The target is a histidine phosphatase family protein from Chloroflexota, or possibly one domain of it: MKILFVRHAETDWNKANRFQGIIDIDISEHGQHQANLLSEYLYKQIPDINKIYTSPLKRTKHTAMLVAKKFNLNITPLDSLIEYSVGVFAGKNIDEMTTNDQYQDTYEDFMKENNWNLVPAAEKFDSRYQRAIKALQTIFNDSDKDSCILVVSHGGFMQTLISVLLGSKRVWGFQTNNTGIYEFSIEENNIQLSDEGEWIYKQDDYIALNPKKWSIIRFNDVAHLKERE

The starting binder is a nanobody (VHH): QVQLQESGGGLVQPGGSLRLSCAASGRIDSNGQVSWFRQAPGKEREFVATAGLSVNFKFYADSVQGRFTVSRDNAKNTVYLQMNSLKPEDTAVYYCAITGEDEKREFYMYWGQGTQVTVSS

Computed backbone of the complex, before any changes:
């Protein structure tokens, strides 16, 4: 099977450097252009996409709908794919947080280690990890060897999703461009993800040793944006 | 220009229930979020609950998980905090805050003035 992840197209709050979290800001006019370029590129390069999951937020649903229209597919919203709550930082401009905000001290402490557990009302790391497990369990339980799945999600939460897909207890940080594409090939049958985040082969506990069956094909591919940047 | 007013506080016995209301005086961004906070005497304000105003997302502090529920009535332009199985530790002034974007696409965060909840025998 193949699984692809795509970060939603640009919003005005991405452009304005504002924390978004669960605030349901839709994609901008420029974001719609990015999503159109994405849909054309995916249709030409990966025409076998046959299932689309999305976060329930407008920015991810809208991006997913533009791709789905090109492929003549439906989209499936999953609540477990939503961006993590950024708590009291929601709507704040990063520059404002350093000079004139009631949460300036919280922001300064946060910035030392990017520790979201210090931010009031922000989603804790364990909750994000468990949601990522649940999302992938749902997707893989509904898949077969012929599945080519597109997942439209968010820059922050995709780091956790992809880390869990790779079997990592550590959440890896990496760049996530708007409409950036991540593609994985998984040629294993009878695989499941445990509630603890471990990939197991249903007939034995030993799945990590064949790199030919688990491949990274694309990682933050933005080739569709070249002519417009 | 939107004003928030909490109501529904009062005195209740341990194990009792209260429903707090947060009524907005004007339009609020349906794309936004509501947060509930509380402040006990001599303590810092602490997080209680957050919910999306249109999306199905709710997040609760560990101390209230399973006992408190956030809900909304769009017809009344009001957000609620249902508090069940109340404990003396829940005694505080409760505040709502609503975050969103106005029609000029400018960020806002509105705070209510608070309502007192007292849990005592």
């Amino acid at each position: 099977m193949k699984i692809l992840f795509v970060r939603h197209a640009e919003t005005d709050w991405n452009k304005a450097n504002r924390f978004q979290g669960i605030i349901d800001i839709d994609i901008s006019e420029h974001g719609q252009h990015q999503a159109n370029l994405l849909s054309e590129y995916l249709y030409k390069q990966i025409p076998d996409i046959n299932k689309i999951y999305t976060s329930p937020l407008k920015r991810t649903k809208h991006t997913a709908m533009l791709v789905a229209k090109k492929f003549n597919l439906n989209i499936t919203p999953l609540d477990s794919l939503i961006e993590y709550s950024v708590g009291v930082f929601a709507g704040k401009n990063i520059d404002e947080m350093t000079t004139n905000d009631q949460y300036q001290d919280t922001y300064e402490d946060f910035m030392k280690e990017n520790n979201w557990n210090l931010v009031p009302a922000a989603e804790k790391f364990d909750s994000r990890y468990q949601r990522a497990i649940k999302a992938l369990q749902t997707i893989f339980n509904d898949s077969d060897k012929d599945s080519c799945i597109l997942v439209v999600s968010h820059g922050g939460f995709m780091q956790t999703l992809i880390s869990v897909l790779l079997g990592s207890k550590r959440v890896w940080g990496f760049q996530t461009n708007n409409t950036g594409i991540y593609e994985f090939s998984i040629e294993e049958n009878n695989i499941q993800l445990s509630d603890e985040g471990e990939w197991i082969y249903k007939q034995d506990d030993y799945i990590a040793l064949n790199p030919k069956k688990w491949s990274i094909i694309r990682f933050n591919d933005v080739a569709h944006l070249k002519e417009r940047e | 220009q939107v004003q928030l007013q909490e109501s529904g506080g009062g005195l209740v016995q341990p194990g009792g229930s209260l429903r707090l209301s947060c009524a907005a005086s004007g339009r609020i961004d349906s794309n936004g979020q509501v947060s509930w906070f509380r402040q006990a005497p001599g303590k810092e304000r602490e997080f209680v609950a957050t919910a999306g105003l249109s999306v199905n997302f709710k997040f609760y502090a560990d101390s209230v998980q399973g006992r408190f529920t956030v809900s909304r009535d769009n017809a009344k332009n009001t957000v609620y905090l249902q508090m069940n199985s109340l404990k003396p530790e829940d005694t505080a002034v409760y505040y709502c805050a609503i975050t969103g974007e106005d029609e000029k696409r400018e960020f806002y965060m509105y705070w209510g003035q608070g309502t007192q909840v007292t849990v005592s025998s």

Residues are numbered sequentially along each chain, not by an antibody scheme. The site on the target combines greasy loop residues, including Ile22, Ile23, Leu57, Ile82 and Val88, with the acidic side chains of Asp12, Asp24, Asp79 and Glu123. The nanobody meets this surface with all three of its binding loops, CDR1 to CDR3, and with part of its framework.

Every structure here is a prediction, and every effect on binding comes from a calculation on the interface rather than from an experiment. Each design is made from, and compared with, the best one so far, called the template.

## Position 32 in CDR1

What happens when a glycine of the binder acquires a greasy side chain, as in p.Gly32Leu? Computed binding goes down sharply. Gly32 only grazes the target's Ile23, and leucine might seem a natural partner for that isoleucine, yet the design cannot be placed reliably on the target. There may be too little room, or the loop may need a backbone shape that glycine adopts more easily. The starting design remains the template.

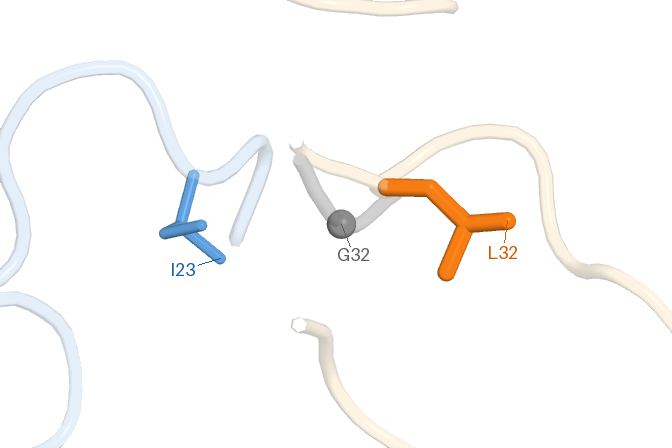
The substitution p.Gly32Leu is shown beside Ile23, with the old side chain in gray, the new one in orange and the target in blue. Only one of the repeated predictions is pictured each time, with dashes for its possible hydrogen bonds; the text follows the consensus of the predictions, so the two can differ.

## Position 101 in CDR3

Does length matter when the charge is kept, as in p.Glu101Asp? It does, and computed binding goes down. In the template, Glu101 lies against the target's Trp13 and forms a hydrogen bond with it, while the aspartate design has no dependable pose. Being one carbon shorter, aspartate probably struggles to reach the tryptophan ring. Glu101 stays.

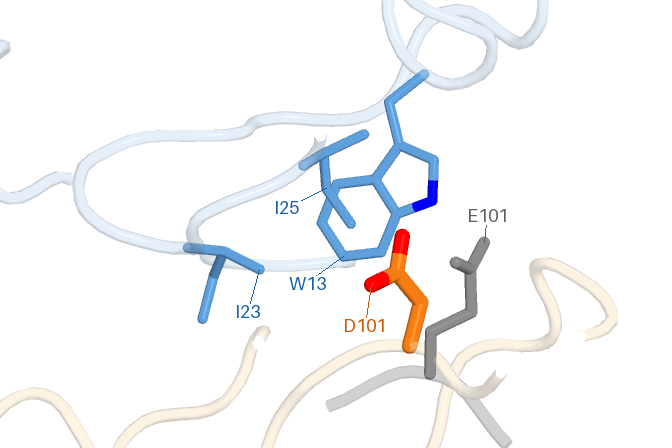
Here p.Glu101Asp is laid onto the template's pose, near target residues Trp13, Ile23 and Ile25.

## Position 56 in CDR2

And what of p.Asn56Ser, which trades one small polar residue for another? Computed binding falls, so the template keeps its asparagine. Asn56 is hydrogen-bonded to the target's Asp79, and with serine the docking becomes uncertain. Serine can also donate a hydrogen bond to a carboxylate, but its hydroxyl sits closer to the backbone and may not span the gap.

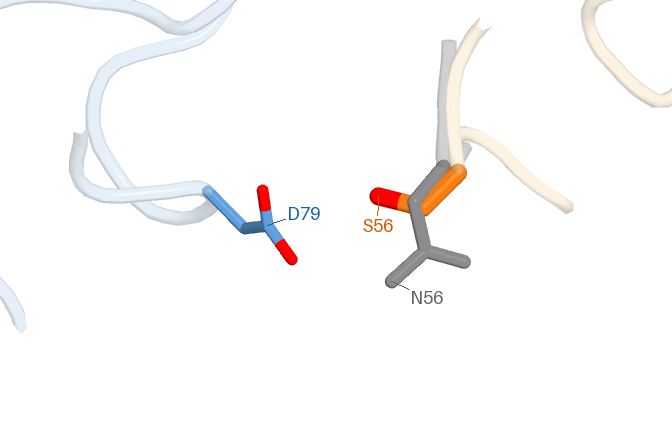
The target's Asp79 is drawn with p.Asn56Ser, overlaid on the template's pose.

## Positions 57 and 105

How does the binder respond to p.Phe57Met/p.Arg105Lys, which keeps a hydrophobic residue in CDR2 and a positive charge in CDR3? Its computed binding goes down, and neither substitution is kept. Phe57 rests on the target's Ile22, Ile82 and Ser85, and Arg105 forms a salt bridge with the target's Asp12. The new contacts cannot be read with confidence. Flexible methionine may be a poor stand-in for a flat ring, but this design cannot separate the two effects.

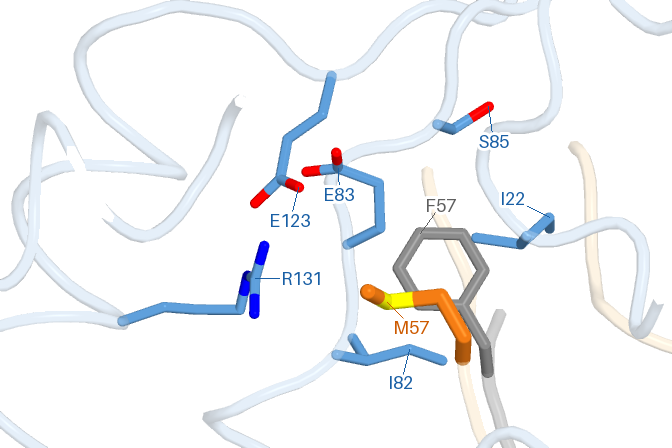
This view shows p.Phe57Met among target residues Ile22, Ile82, Ser85 and Glu123.

## Valine at position 57

What if position 57 changes alone, through p.Phe57Val? Again computed binding drops. Valine is hydrophobic, but it is short and branches close to the backbone, so it probably cannot cover the target's Ile22, Ile82 and Ser85 as the ring does. No trustworthy pose emerges to confirm this, and the template is unchanged.

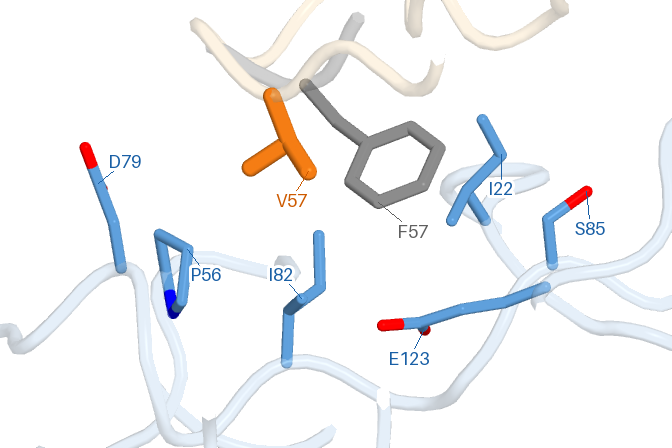
Target residues including Ile22, Ile82 and Ser85 surround p.Phe57Val.

## Position 55 in CDR2

What does one extra carbon do in p.Val55Leu? It sends computed binding down. Val55 nestles against the target's Asp24, Leu57 and Ile82, whereas the leucine design finds no well-defined placement. The likely reading is that valine already fills this space and a longer, differently branched side chain crowds it. Val55 is retained.

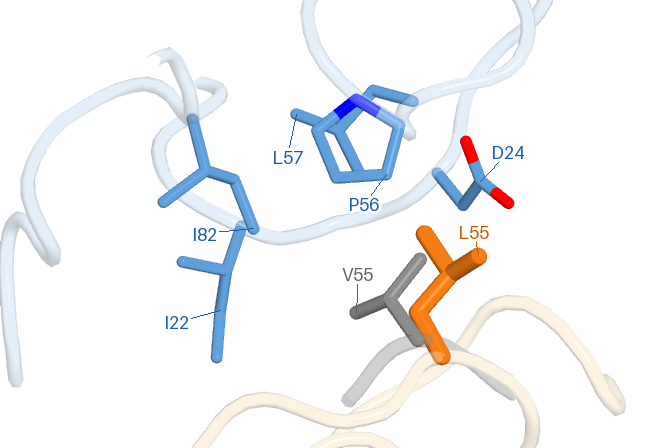
Superimposed on the template's pose, p.Val55Leu appears with target residues Ile22, Asp24, Pro56, Leu57 and Ile82.

## Position 54 in CDR2

How does a polar ring compare with a hydroxyl in p.Ser54His? Computed binding goes down a long way. Ser54 makes a hydrogen bond with the target's Asp24, which also contacts the binder's Asn31 and Val55. Histidine can form hydrogen bonds too, but it may be too bulky for so busy a corner. The modelled complex is too uncertain to show its contacts, and serine stays.

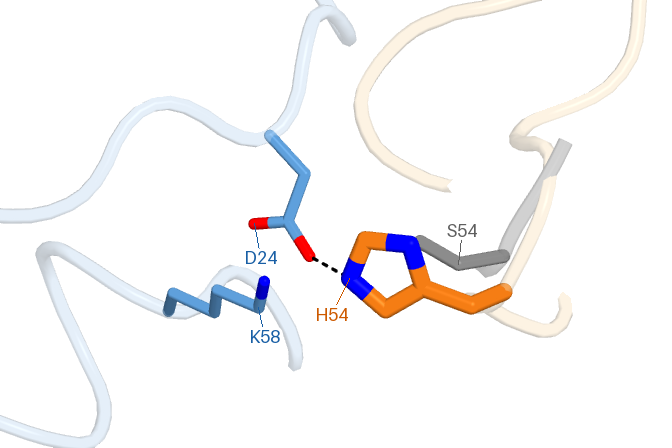
The substitution p.Ser54His is seen next to the target's Asp24 and Lys58.

## Tyrosine at position 57

What follows when p.Phe57Tyr adds a hydroxyl to the ring? Computed binding goes up, and this design becomes the template. Tyr57 preserves the packing against the target's Ile22, Ile82 and Ser85, extends it to Glu123, and forms hydrogen bonds with Glu123 and the backbone of Ser85. Nearby, the binder's Val55 gains contact with the target's Pro56.

Set beside methionine and valine, tyrosine suggests that this patch suits an aromatic ring, especially one whose polar tip can reach partners at the edge of the greasy surface.

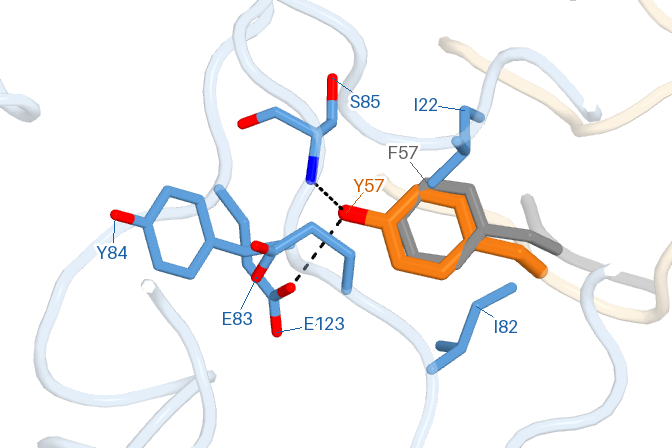
Around p.Phe57Tyr lie target residues Ile22, Ile82, Glu83, Tyr84, Ser85 and Glu123.

## Leucine at position 59

Does the nearby ring in CDR2 matter in the same way, judging by p.Phe59Leu? Apparently not, for computed binding rises, and Leu59 joins Tyr57 in the template. Phe59 lies along the target's Ala121, Ala122, Glu123 and Lys124, while leucine touches only Glu123. The contacts do not explain the gain, though they show that a broader footprint need not be favored.

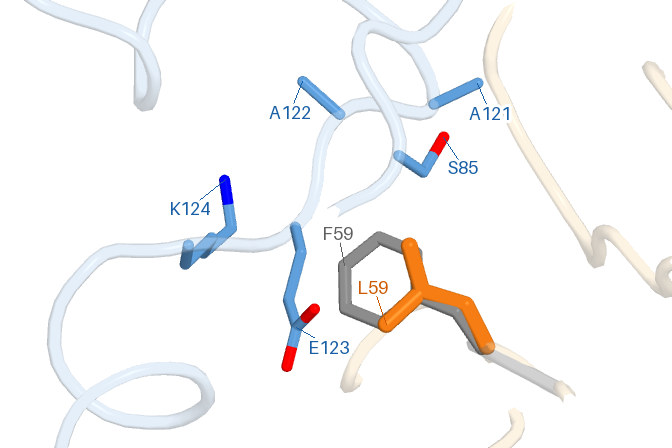
Here p.Phe59Leu is drawn with the target's Ser85 and the stretch from Ala121 to Lys124.

## Positions 57 and 107

What comes of exchanging aromatic rings for amides in p.Tyr57Asn/p.Phe107Gln? Computed binding goes down steeply, and both substitutions are dropped. In the template, Tyr57 supplies packing and hydrogen bonds, and Phe107 in CDR3 leans on the target's Trp13 and Gly91. The amide design has no convincing pose. Lost hydrophobic surface is a plausible cause, but the share belonging to each position is unknown.

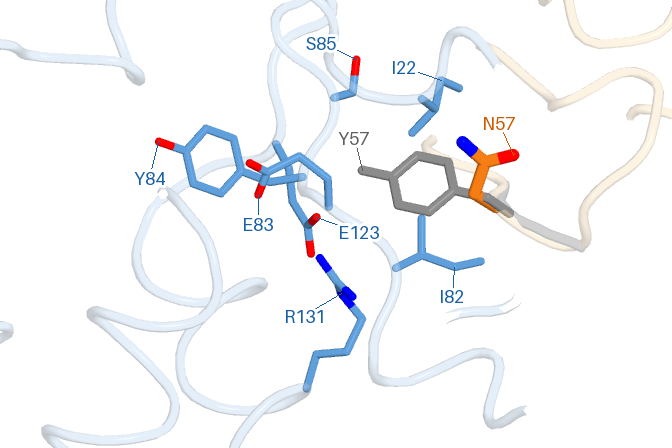
Laid onto the template's pose, p.Tyr57Asn is shown with target residues including Ile22, Ile82, Ser85 and Glu123.

## Position 33 in CDR1

What is the effect of trimming a side chain to a methyl group with p.Gln33Ala? Computed binding hardly moves. Gln33 sits against the target's Ile22 and Ile23, and alanine retains only Ile22. Elsewhere, the binder's Phe107 picks up the target's Ala90, while the binder's Thr99 loses Ile23. These shifts may offset one another, or the glutamine may contribute little here. The template keeps Gln33.

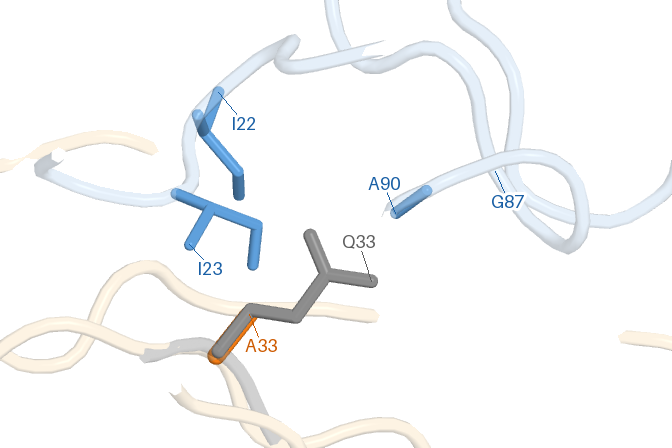
The target's Ile22, Ile23, Gly87 and Ala90 frame p.Gln33Ala.

## Positions 50 and 59

How does CDR2 take one larger and one smaller residue in p.Thr50Trp/p.Leu59Val? Computed binding plunges, leaving the template as it is. Thr50 just brushes the target's Ile22 and Ala121, and Leu59 rests on its Glu123; after the substitutions, no reliable arrangement is predicted. Tryptophan's bulk is a reasonable suspect, since a light contact need not mean spare room, but valine may contribute as well.

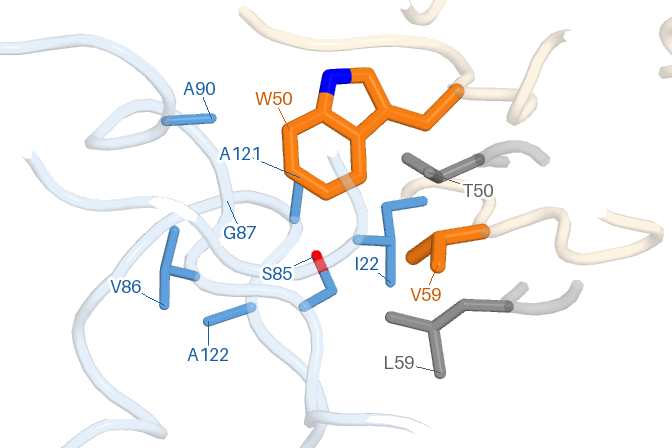
The pair p.Thr50Trp/p.Leu59Val appears with target residues including Ile22, Ser85, Ala121 and Ala122.

## Positions 52 and 107

What if residues in CDR2 and CDR3 both grow, as in p.Gly52Ala/p.Phe107Trp? Computed binding goes up, and both substitutions enter the template. Where Gly52 scarcely reaches the target's Ile22, the methyl group of Ala52 packs against it. Trp107 lies on the target's Gly91 and Lys92, whereas Phe107 meets Trp13 and Gly91. The binder's Gln33 also gains a hydrogen bond to the target backbone at Gly87, and its Glu101 loses contact with the target's Ile25.

Alanine may fill a small gap, and the broad tryptophan ring may cover the target loop better. Neither is tested alone, so the credit belongs to the pair.

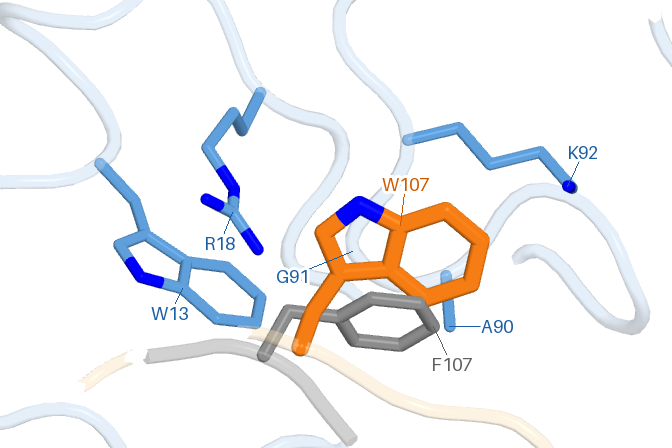
This close-up shows p.Phe107Trp with target residues Trp13, Arg18, Ala90, Gly91 and Lys92.

## Threonine at position 105

What does removing a positive charge from CDR3 do in p.Arg105Thr? Computed binding stays about level. The salt bridge to the target's Asp12 disappears, and threonine finds no lasting partner. The binder's Glu101 also loses its hydrogen bond to the target's Trp13. Meanwhile Trp107 trades the target's Lys92 for Ile23, and the binder's Met109 meets the target's Val88.

The new packing may compensate, or the salt bridge may be worth little, as is common when water competes for the charges. Arg105 remains in the template.

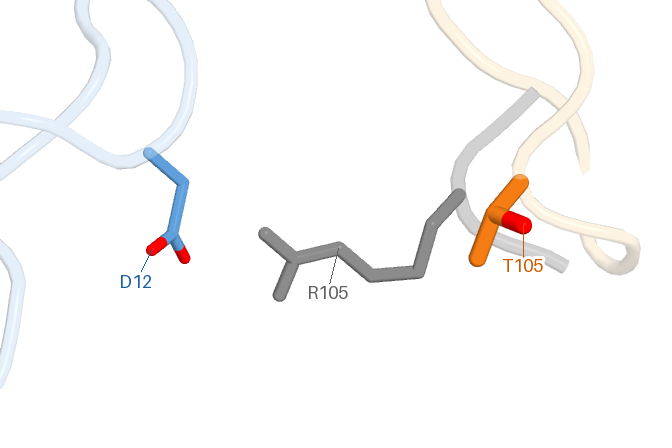
The substitution p.Arg105Thr is drawn with the target's Asp12.

## Threonine at position 59

How does a small polar residue fare in p.Leu59Thr? There is little change in computed binding, and Leu59 is kept. Threonine rests on the target's Glu123 just as leucine does. The binder's Thr50 gains a hydrogen bond to the target backbone at Ala121, its Tyr57 reaches the target's Tyr84, and its Glu101 forms a salt bridge with the target's Arg18, while Trp107 loses the target's Lys92. These rearrangements bring no clear net benefit, and position 59 appears to tolerate some polarity.

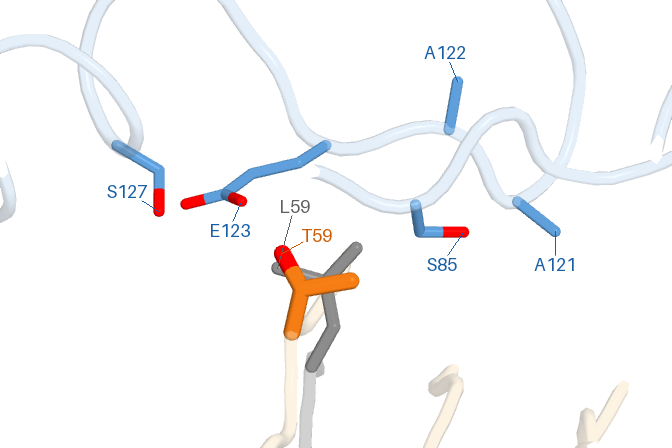
Target residues Ser85, Ala121, Ala122, Glu123 and Ser127 accompany p.Leu59Thr.

## The resulting nanobody

The best design carries p.Gly52Ala/p.Phe57Tyr/p.Phe59Leu/p.Phe107Trp. Its computed binding is far above that of the start, and its interface is predicted with confidence.

Its sequence is: QVQLQESGGGLVQPGGSLRLSCAASGRIDSNGQVSWFRQAPGKEREFVATAALSVNYKLYADSVQGRFTVSRDNAKNTVYLQMNSLKPEDTAVYYCAITGEDEKREWYMYWGQGTQVTVSS

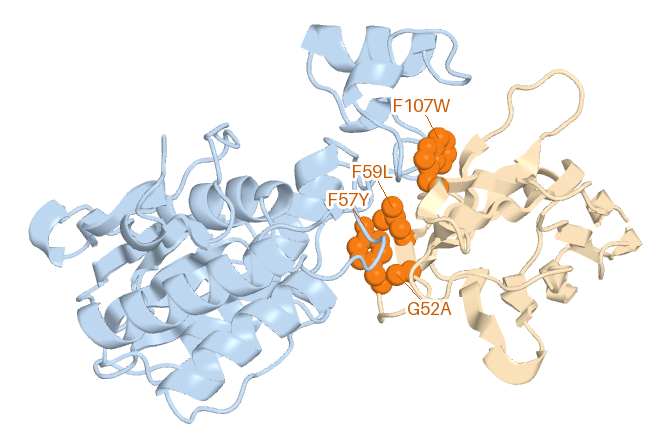
The whole complex is shown with the target in pale blue, the binder in pale orange and the side chains that differ from the start as orange spheres.

What, then, does this target want from a binder? The predictions favor a closely fitted CDR2, with tyrosine at 57 covering the target's Ile22 and Ile82 while hydrogen-bonding to Glu123 and the Ser85 backbone. Beside it, they favor a small hydroxyl at 54 for the target's Asp24, a compact valine at 55 for its Leu57 and Ile82, and an amide at 56 for its Asp79. At binder position 59, leucine is preferred to phenylalanine, and threonine does about as well as leucine.

Alanine at 52 and tryptophan at 107 are favored together, and glutamate is preferred to aspartate at 101, facing the target's Trp13. The binder's Asn31, Phe37 and Phe47 also contact the target throughout the comparison of start and finish, though no substitution tests them. Positions 33 and 105 look more forgiving.

The predictions argue against bulk at 32 and 54, and possibly at 50, and against giving up the ring at 57. They also discourage the seemingly mild exchanges tried at 55, 56 and 101, where the length and shape of a side chain appear to matter even when its chemistry stays similar.